# Designing a minibinder for glycine cleavage system H protein

The target is the glycine cleavage system H protein from Comamonadaceae, a small carrier that shuttles intermediates during glycine breakdown. The site considered here consists mainly of β-strands bearing valines and acidic residues, bordered by loops and a short helical stretch.

Target sequence: MIRYTAEHFWVRLEEGGTAVAGITRHAQDTLGDIVVVDVTASGRQAENTVIGVVESVKTASDLHMPLDAEITEVNAALADNPALVNEDPMGAGWMLRLAHVDEARFATLLDEAAYDAFTGA

The binder is a 73-residue minibinder that presents two helices to this site.

Starting design: SLEEEREYEEILQVLRVELYILRKMLASGKLSEEGVARVRSEARRLRAELIATLARLRAARAARAAATGEPPQ

Each step applies one or more mutations to the running best, the most favorable design so far, and compares the variant with it. All structures and binding outcomes are computational predictions, and none has been measured.

## Step 1. L19Y

In simulations of the complex, the L19Y variant is predicted to bind far less favorably than the starting design. Binder Leu19, on helix 1, rests against target Val35. With tyrosine in its place, the binder has no reliable modelled position on the target. A plausible reading is that a large ring with a polar tip fits poorly in a space suited to leucine. Leu19 stays.

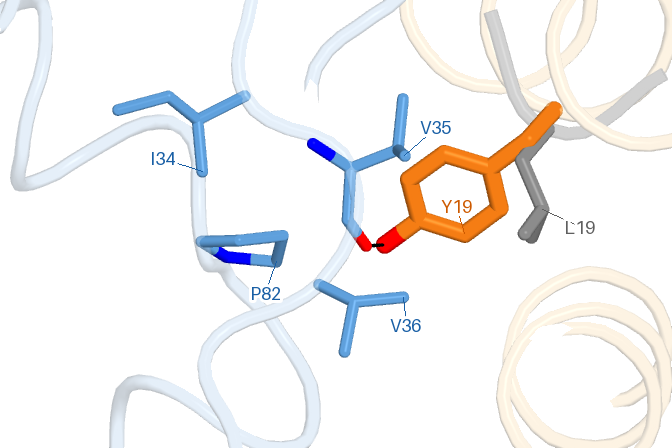
L19Y near target Ile34, Val35, Val36 and Pro82, with the old side chain in gray, the new one in orange and target residues in blue. Each close-up shows one of several predicted models, with close polar atoms joined by dashes; the discussion ignores those that don't recur across predictions.

## Step 2. L50V/L54V

With L50V/L54V, predicted binding gets worse. On binder helix 2, Leu50 lies against target Val36 and Glu55, and Leu54 against target Val53. Valine at position 50 keeps both partners, but at position 54 it only grazes target Val53 and Glu55. The shorter side chains probably span the gap less well, although their separate effects are unknown. Both leucines stay.

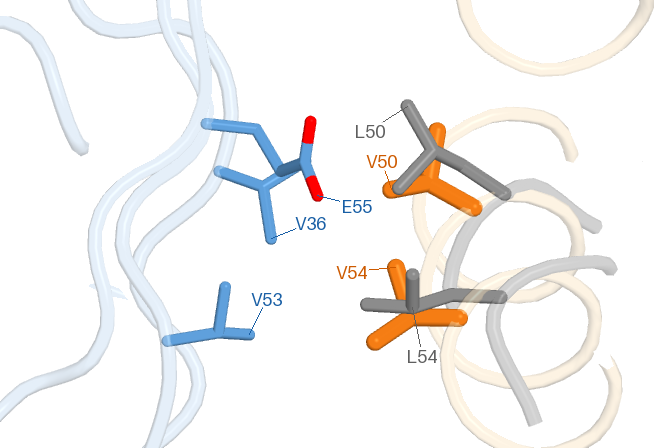
L50V/L54V beside target Val36, Val53 and Glu55.

## Step 3. R16L/R47L

As a result of R16L/R47L, much predicted affinity is lost. Binder Arg16, on helix 1, forms a salt bridge with target Glu55 and touches target Val57. Binder Arg47, on helix 2, lies along target Val36 and Asp80. The variant cannot be placed with confidence and is set aside. Removing two long, positive side chains opposite an acidic surface is a likely cause.

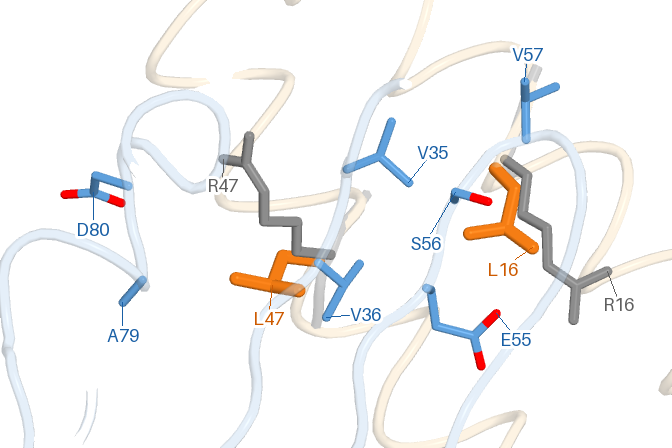
R16L/R47L laid onto the earlier design's pose, near target Val36, Glu55, Val57 and Asp80.

## Step 4. Q13L/R47N

The modelled Q13L/R47N variant binds far less favorably than the running best. Binder Gln13, on helix 1, only brushes target Val57, whereas binder Arg47 sits against target Val36 and Asp80. No dependable arrangement emerges after the mutations. Asparagine may lack the reach and charge needed at position 47, but Q13L could also contribute. Neither is kept.

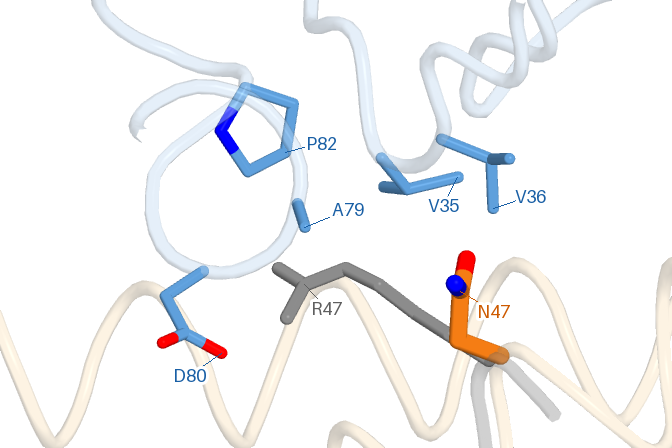
R47N with target Val35, Val36, Ala79, Asp80 and Pro82.

## Step 5. L54R

When it comes to L54R, predicted binding gets much better. Binder Leu54 makes a nonpolar contact with target Val53, and arginine exchanges this for a salt bridge with target Glu55. Binder Arg16 also gains a hydrogen bond to the backbone of target Ser56.

Arginine carries its positive charge at the end of a long, flexible chain, which appears to suit a position within reach of a carboxylate. An existing hydrophobic contact is therefore not always the best use of a position. The L54R variant becomes the running best.

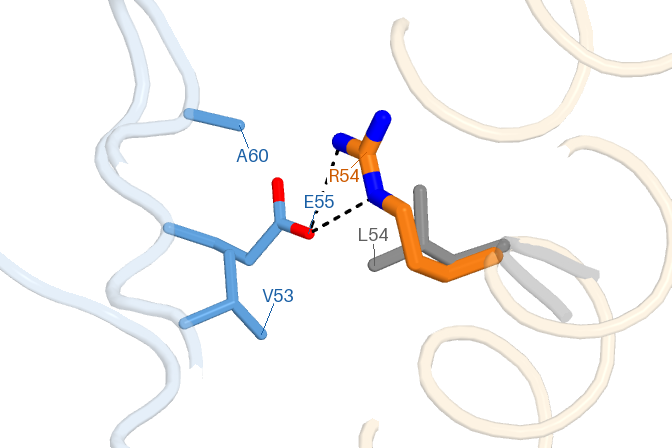
L54R beside target Val53, Glu55 and Ala60.

## Step 6. Q13I/L19F

Q13I/L19F brings a large loss of predicted affinity. Isoleucine at binder position 13 gives up glutamine's faint contact with target Val57. Phenylalanine at binder position 19 meets target Val36 as well as leucine's partner, Val35. Touching more of the target need not mean fitting it better: the ring may crowd this spot, as suspected for tyrosine, though its effect is not isolated. Both mutations are dropped.

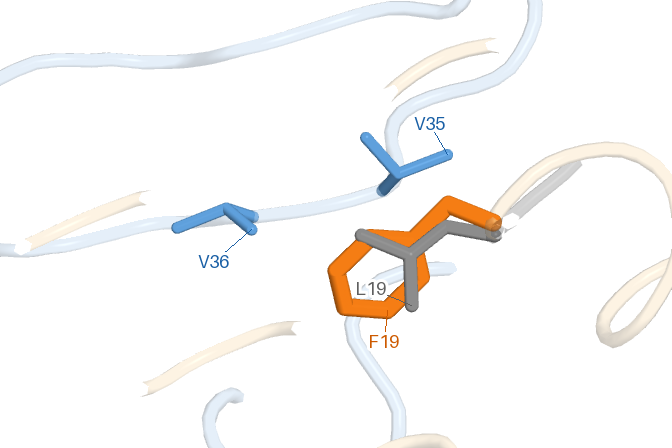
L19F next to target Val35 and Val36.

## Step 7. Y20V

In simulations, the Y20V variant is predicted to bind less favorably than the running best. Binder Tyr20, on helix 1, lies across the target loop residues Asp33 and Val57, while valine reaches only Val57. The broad ring seems to cover a surface that a small branched side chain cannot. Tyr20 stays.

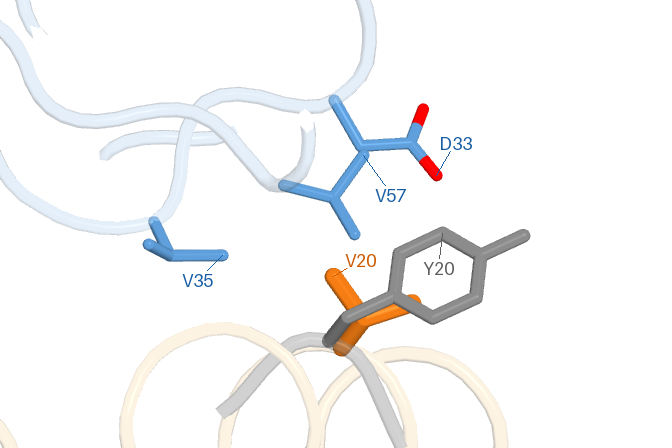
Y20V with target Asp33, Val35 and Val57.

## Step 8. R23D/R58P

With R23D/R58P, computed binding gets worse. Binder Arg23, on helix 1, forms a salt bridge with target Asp33, touches target Ala83, and donates hydrogen bonds to target Asn86 and the Ile34 backbone. Aspartate merely skims target Ile34, Val35 and Pro82. On helix 2, proline removes the salt bridge between binder Arg58 and target Asp62.

The binder shifts, bringing its Arg54 against target Val53 and Glu55. Lost charge pairing and proline's tendency to disturb helices may both matter. The running best is unchanged.

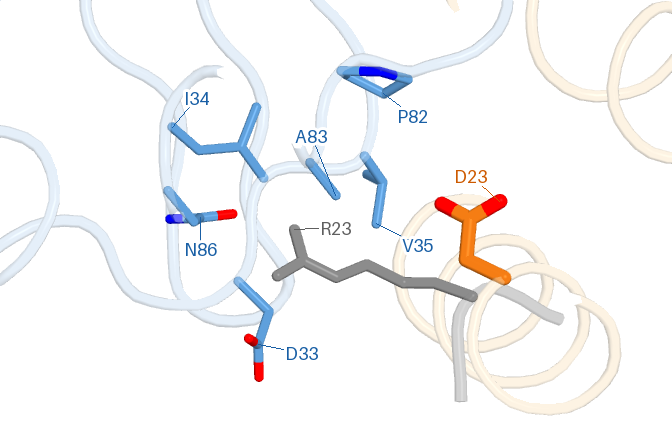
R23D among target Asp33, Ile34, Val35, Pro82, Ala83 and Asn86.

## Step 9. L50P

As a result of L50P, predicted affinity falls sharply. Binder Leu50 touches target Val36 and Glu55, and proline retains only Val36. Binder Arg47 also loses its contact with that valine. Gains elsewhere, including a salt bridge from binder Lys24 to target Asp33, do not compensate. Proline cannot donate a backbone hydrogen bond and probably distorts helix 2 within the interface. Leu50 stays.

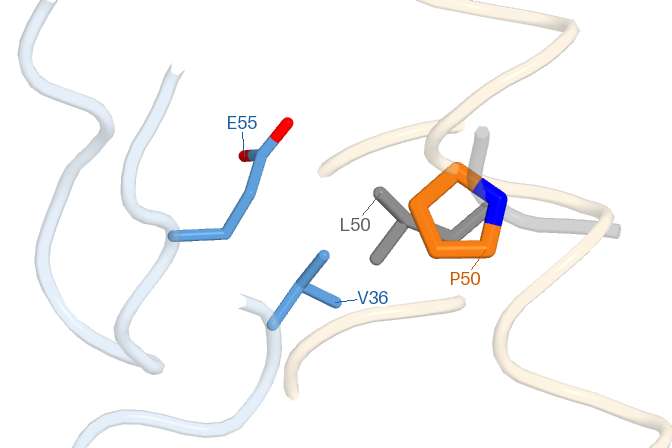
L50P beside target Val36 and Glu55.

## Step 10. L19F/I51K

In the modelled complex, the L19F/I51K variant binds far less favorably than the running best. Beforehand, binder Leu19 meets target Val35, and binder Ile51, on helix 2, meets target Val36 and Asp38. Afterward, the binder's placement is too uncertain to assign contacts. The result again fits a poor tolerance for rings at position 19, but the lysine may share responsibility. The pair is discarded.

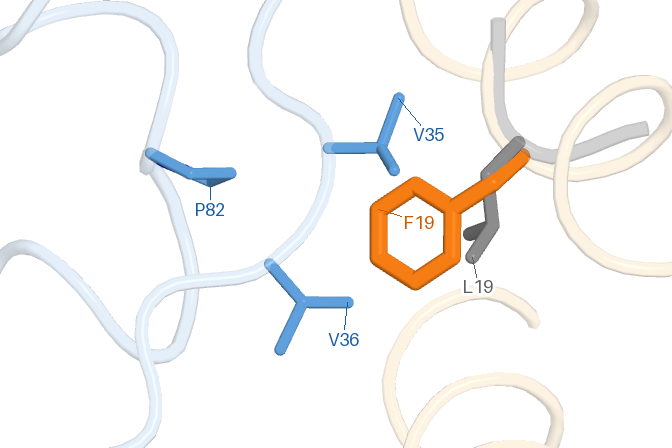
L19F near target Val35, Val36 and Pro82.

## Step 11. R44S/R54Q

For R44S/R54Q, predicted binding gets worse. Binder Arg44, on helix 2, pairs with target Asp80, whereas serine finds no lasting partner. Glutamine at binder position 54 still reaches target Glu55, but through a hydrogen bond in place of the salt bridge. Binder Arg23 also loses its salt bridge with target Asp33 while gaining hydrogen bonds to the target backbone. Weaker charge complementarity is a reasonable explanation, and both arginines are retained.

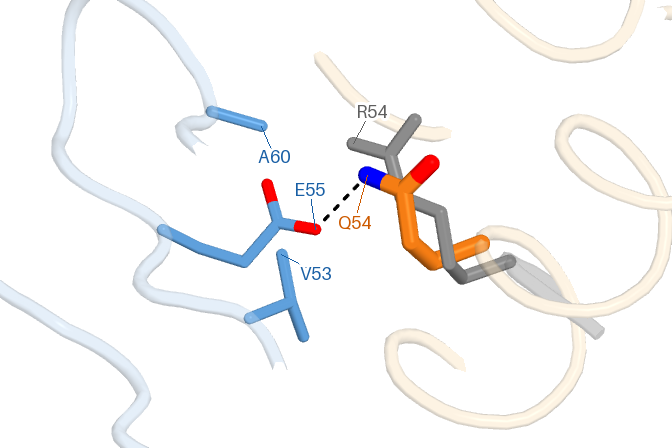
R54Q with target Val53, Glu55 and Ala60.

## Step 12. L50R

L50R costs a great deal of predicted affinity. Arginine preserves binder Leu50's contacts with target Val36 and Glu55 and adds salt bridges to target Asp38 and Glu55, although binder Arg16 loses its hydrogen bond to target Ser56.

These contacts alone do not explain so large a loss. One possibility is that stripping water from a charged group beside a valine costs more than the salt bridges return. The same substitution can thus have opposite effects one helical turn apart, at positions 50 and 54. Leu50 stays.

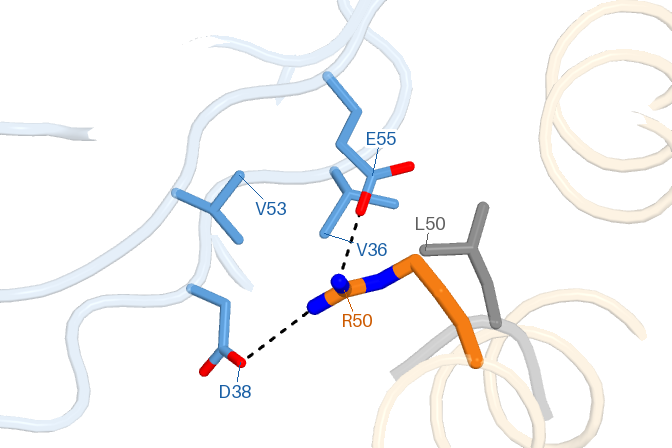
L50R among target Val36, Asp38, Val53 and Glu55.

## Step 13. Y20W/L50E

The Y20W/L50E variant is modelled to bind far less favorably than the running best. It replaces binder Tyr20, which covers target Asp33 and Val57, and binder Leu50, which adjoins target Val36 and Glu55. No trustworthy complex results. The new glutamate may be repelled by nearby target acids, and tryptophan may be too bulky for the loops. Neither is carried forward.

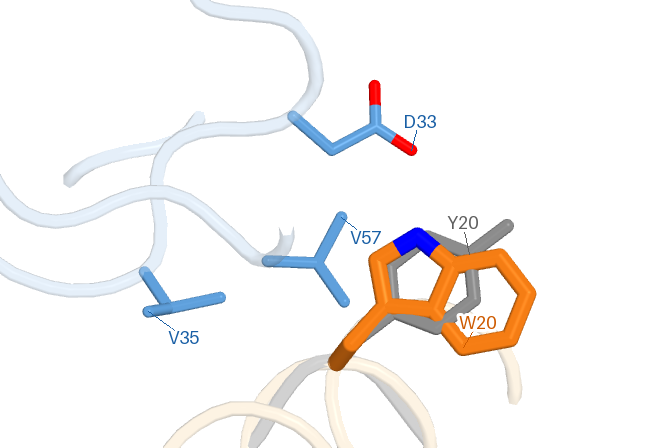
Y20W laid onto the earlier design's pose, near target Asp33, Val35 and Val57.

## Step 14. R47I

With R47I, predicted binding gets much worse. In the running best, binder Arg47 lies against target Val36 and Pro82 and donates a hydrogen bond to the backbone of target Val35. Isoleucine keeps only the Val36 contact. This single mutation suggests that nonpolar contact is insufficient here and that arginine's length and polar tip matter. Arg47 stays.

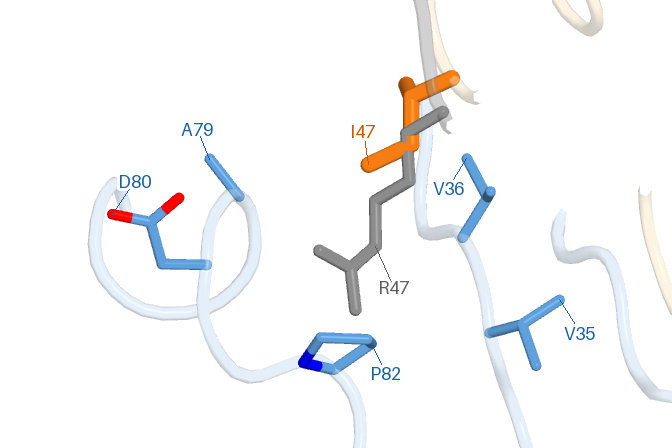
R47I with target Val35, Val36, Ala79, Asp80 and Pro82.

## Step 15. R23F/A37R

As a result of R23F/A37R, predicted affinity is gained. Binder position 23 gives up arginine's polar network with target Asp33, Ile34 and Asn86, and the phenylalanine settles against target Val35 and Pro82. Binder position 37, on helix 2, makes no persistent target contact as either alanine or arginine.

Valine and proline offer a nonpolar surface well suited to an aromatic ring, so the contacts point toward Phe23. However, the mutations are not tested separately, and Arg37 could act through overall charge or helix stability. Both join L54R in the running best.

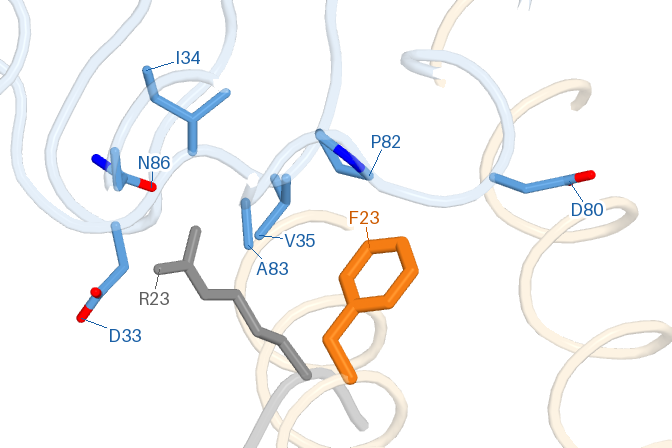
R23F among target Asp33, Ile34, Val35, Pro82 and Asn86.

## Step 16. Q13L/R16Y

In simulations, the Q13L/R16Y variant is predicted to bind far less favorably than the running best. Binder Gln13 now forms a hydrogen bond with the backbone of target Val57, which leucine's side chain cannot do. Binder Arg16 supplies a salt bridge to target Glu55 and a hydrogen bond to the target Ser56 backbone. Tyrosine instead bonds to the backbone of target Asp33 and touches target Val35, Ser56 and Val57.

Even with a new salt bridge from binder Arg47 to target Asp38, these contacts apparently fail to replace the original polar ones. Both mutations are dropped.

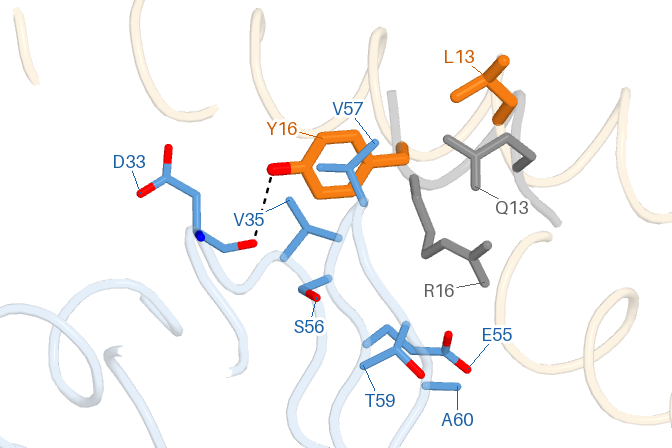
Q13L/R16Y near target Asp33, Val35, Glu55, Ser56 and Val57.

## Step 17. I51Y

When it comes to I51Y, computed binding gets much worse. Binder Ile51 rests against target Asp38, and tyrosine adds target Val36. However, binder Arg44 loses its salt bridge with target Asp80, binder Arg47 moves its backbone hydrogen bond from target Val37 to Ala79, and binder Arg16 loses its bond to target Ser56. The larger ring seems to fit only by unsettling the surrounding interface. Ile51 stays.

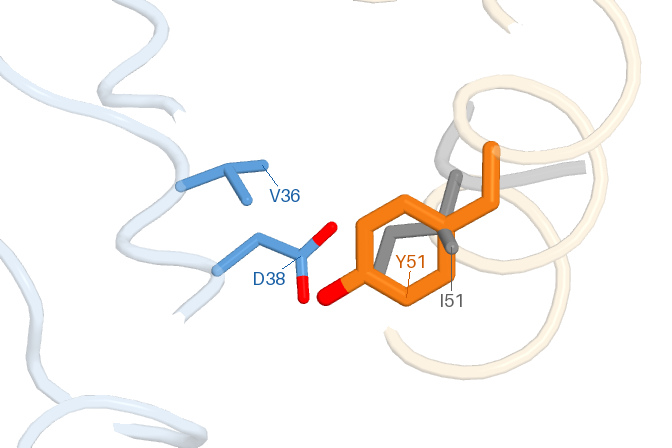
I51Y beside target Val36 and Asp38.

## Step 18. R47H

Following R47H, much predicted affinity is lost. Binder Arg47 contacts target Val36 and Ala79 and bonds to the backbone of target Val37. Histidine still touches Val36 but bonds to target Asp38 instead. The binder also loses the links from its Arg16, Arg44 and Leu50 to target Ser56, Asp80 and Val36, respectively. Shorter and mostly uncharged, histidine probably cannot anchor helix 2 as arginine does. Arg47 stays.

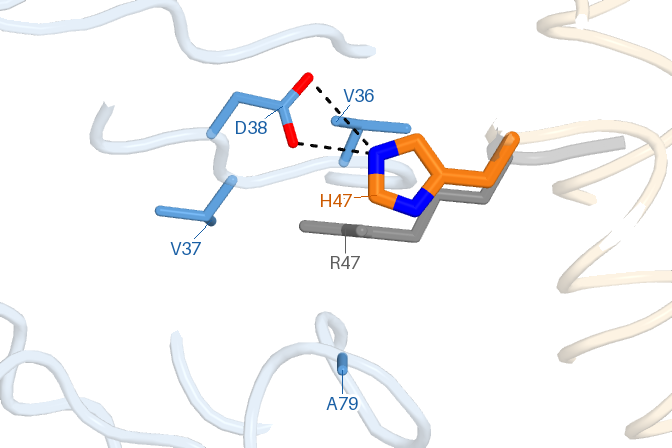
R47H with target Val36, Val37, Asp38 and Ala79.

## The final design

The best design overall carries R23F/A37R/L54R. It is predicted to bind far more favorably than the starting design, and its interface is modelled with confidence.

Final sequence: SLEEEREYEEILQVLRVELYILFKMLASGKLSEEGVRRVRSEARRLRAELIATRARLRAARAARAAATGEPPQ

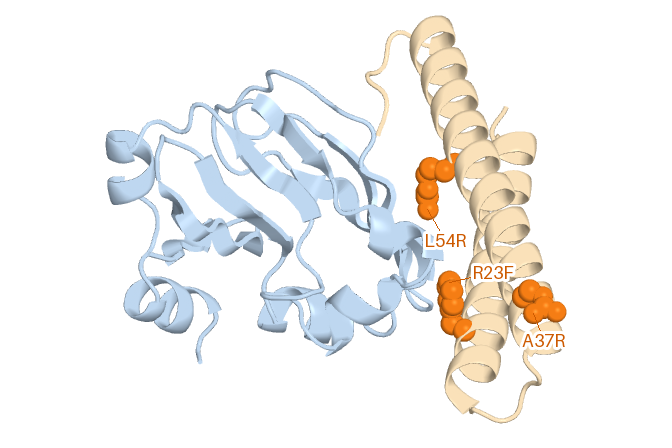
The whole final complex, with the target in pale blue, the binder in pale orange and side chains that differ from the start as orange spheres.

## What this target wants from a binder

The predictions favor closely fitted nonpolar side chains over the target's strands: binder Leu19 on target Val35, Leu50 on target Val36, and Ile51 against target Asp38. Aromatic rings suit the neighboring surfaces, with binder Tyr20 across target Asp33 and Val57, and Phe23, introduced together with Arg37, against target Val35 and Pro82.

Around these contacts, the predictions favor long, positive side chains. Binder Arg16 and Arg54 pair with target Glu55, Arg44 with target Asp80, and Arg58 with target Asp62, with the clearest evidence for Arg54. Binder Gln13, Arg16 and Arg47 also form hydrogen bonds to the target backbone, and every variant that replaces Arg47 is predicted to bind far worse.

The models argue against tyrosine at binder positions 19 and 51, proline or arginine at 50, and valine at 20. Paired mutations also cast doubt on phenylalanine at 19, glutamate at 50, and removal of the arginines at 16, 44, 54 and 58. Added contacts alone are a poor guide, since the favored side chains match the local surface while preserving the interactions around them.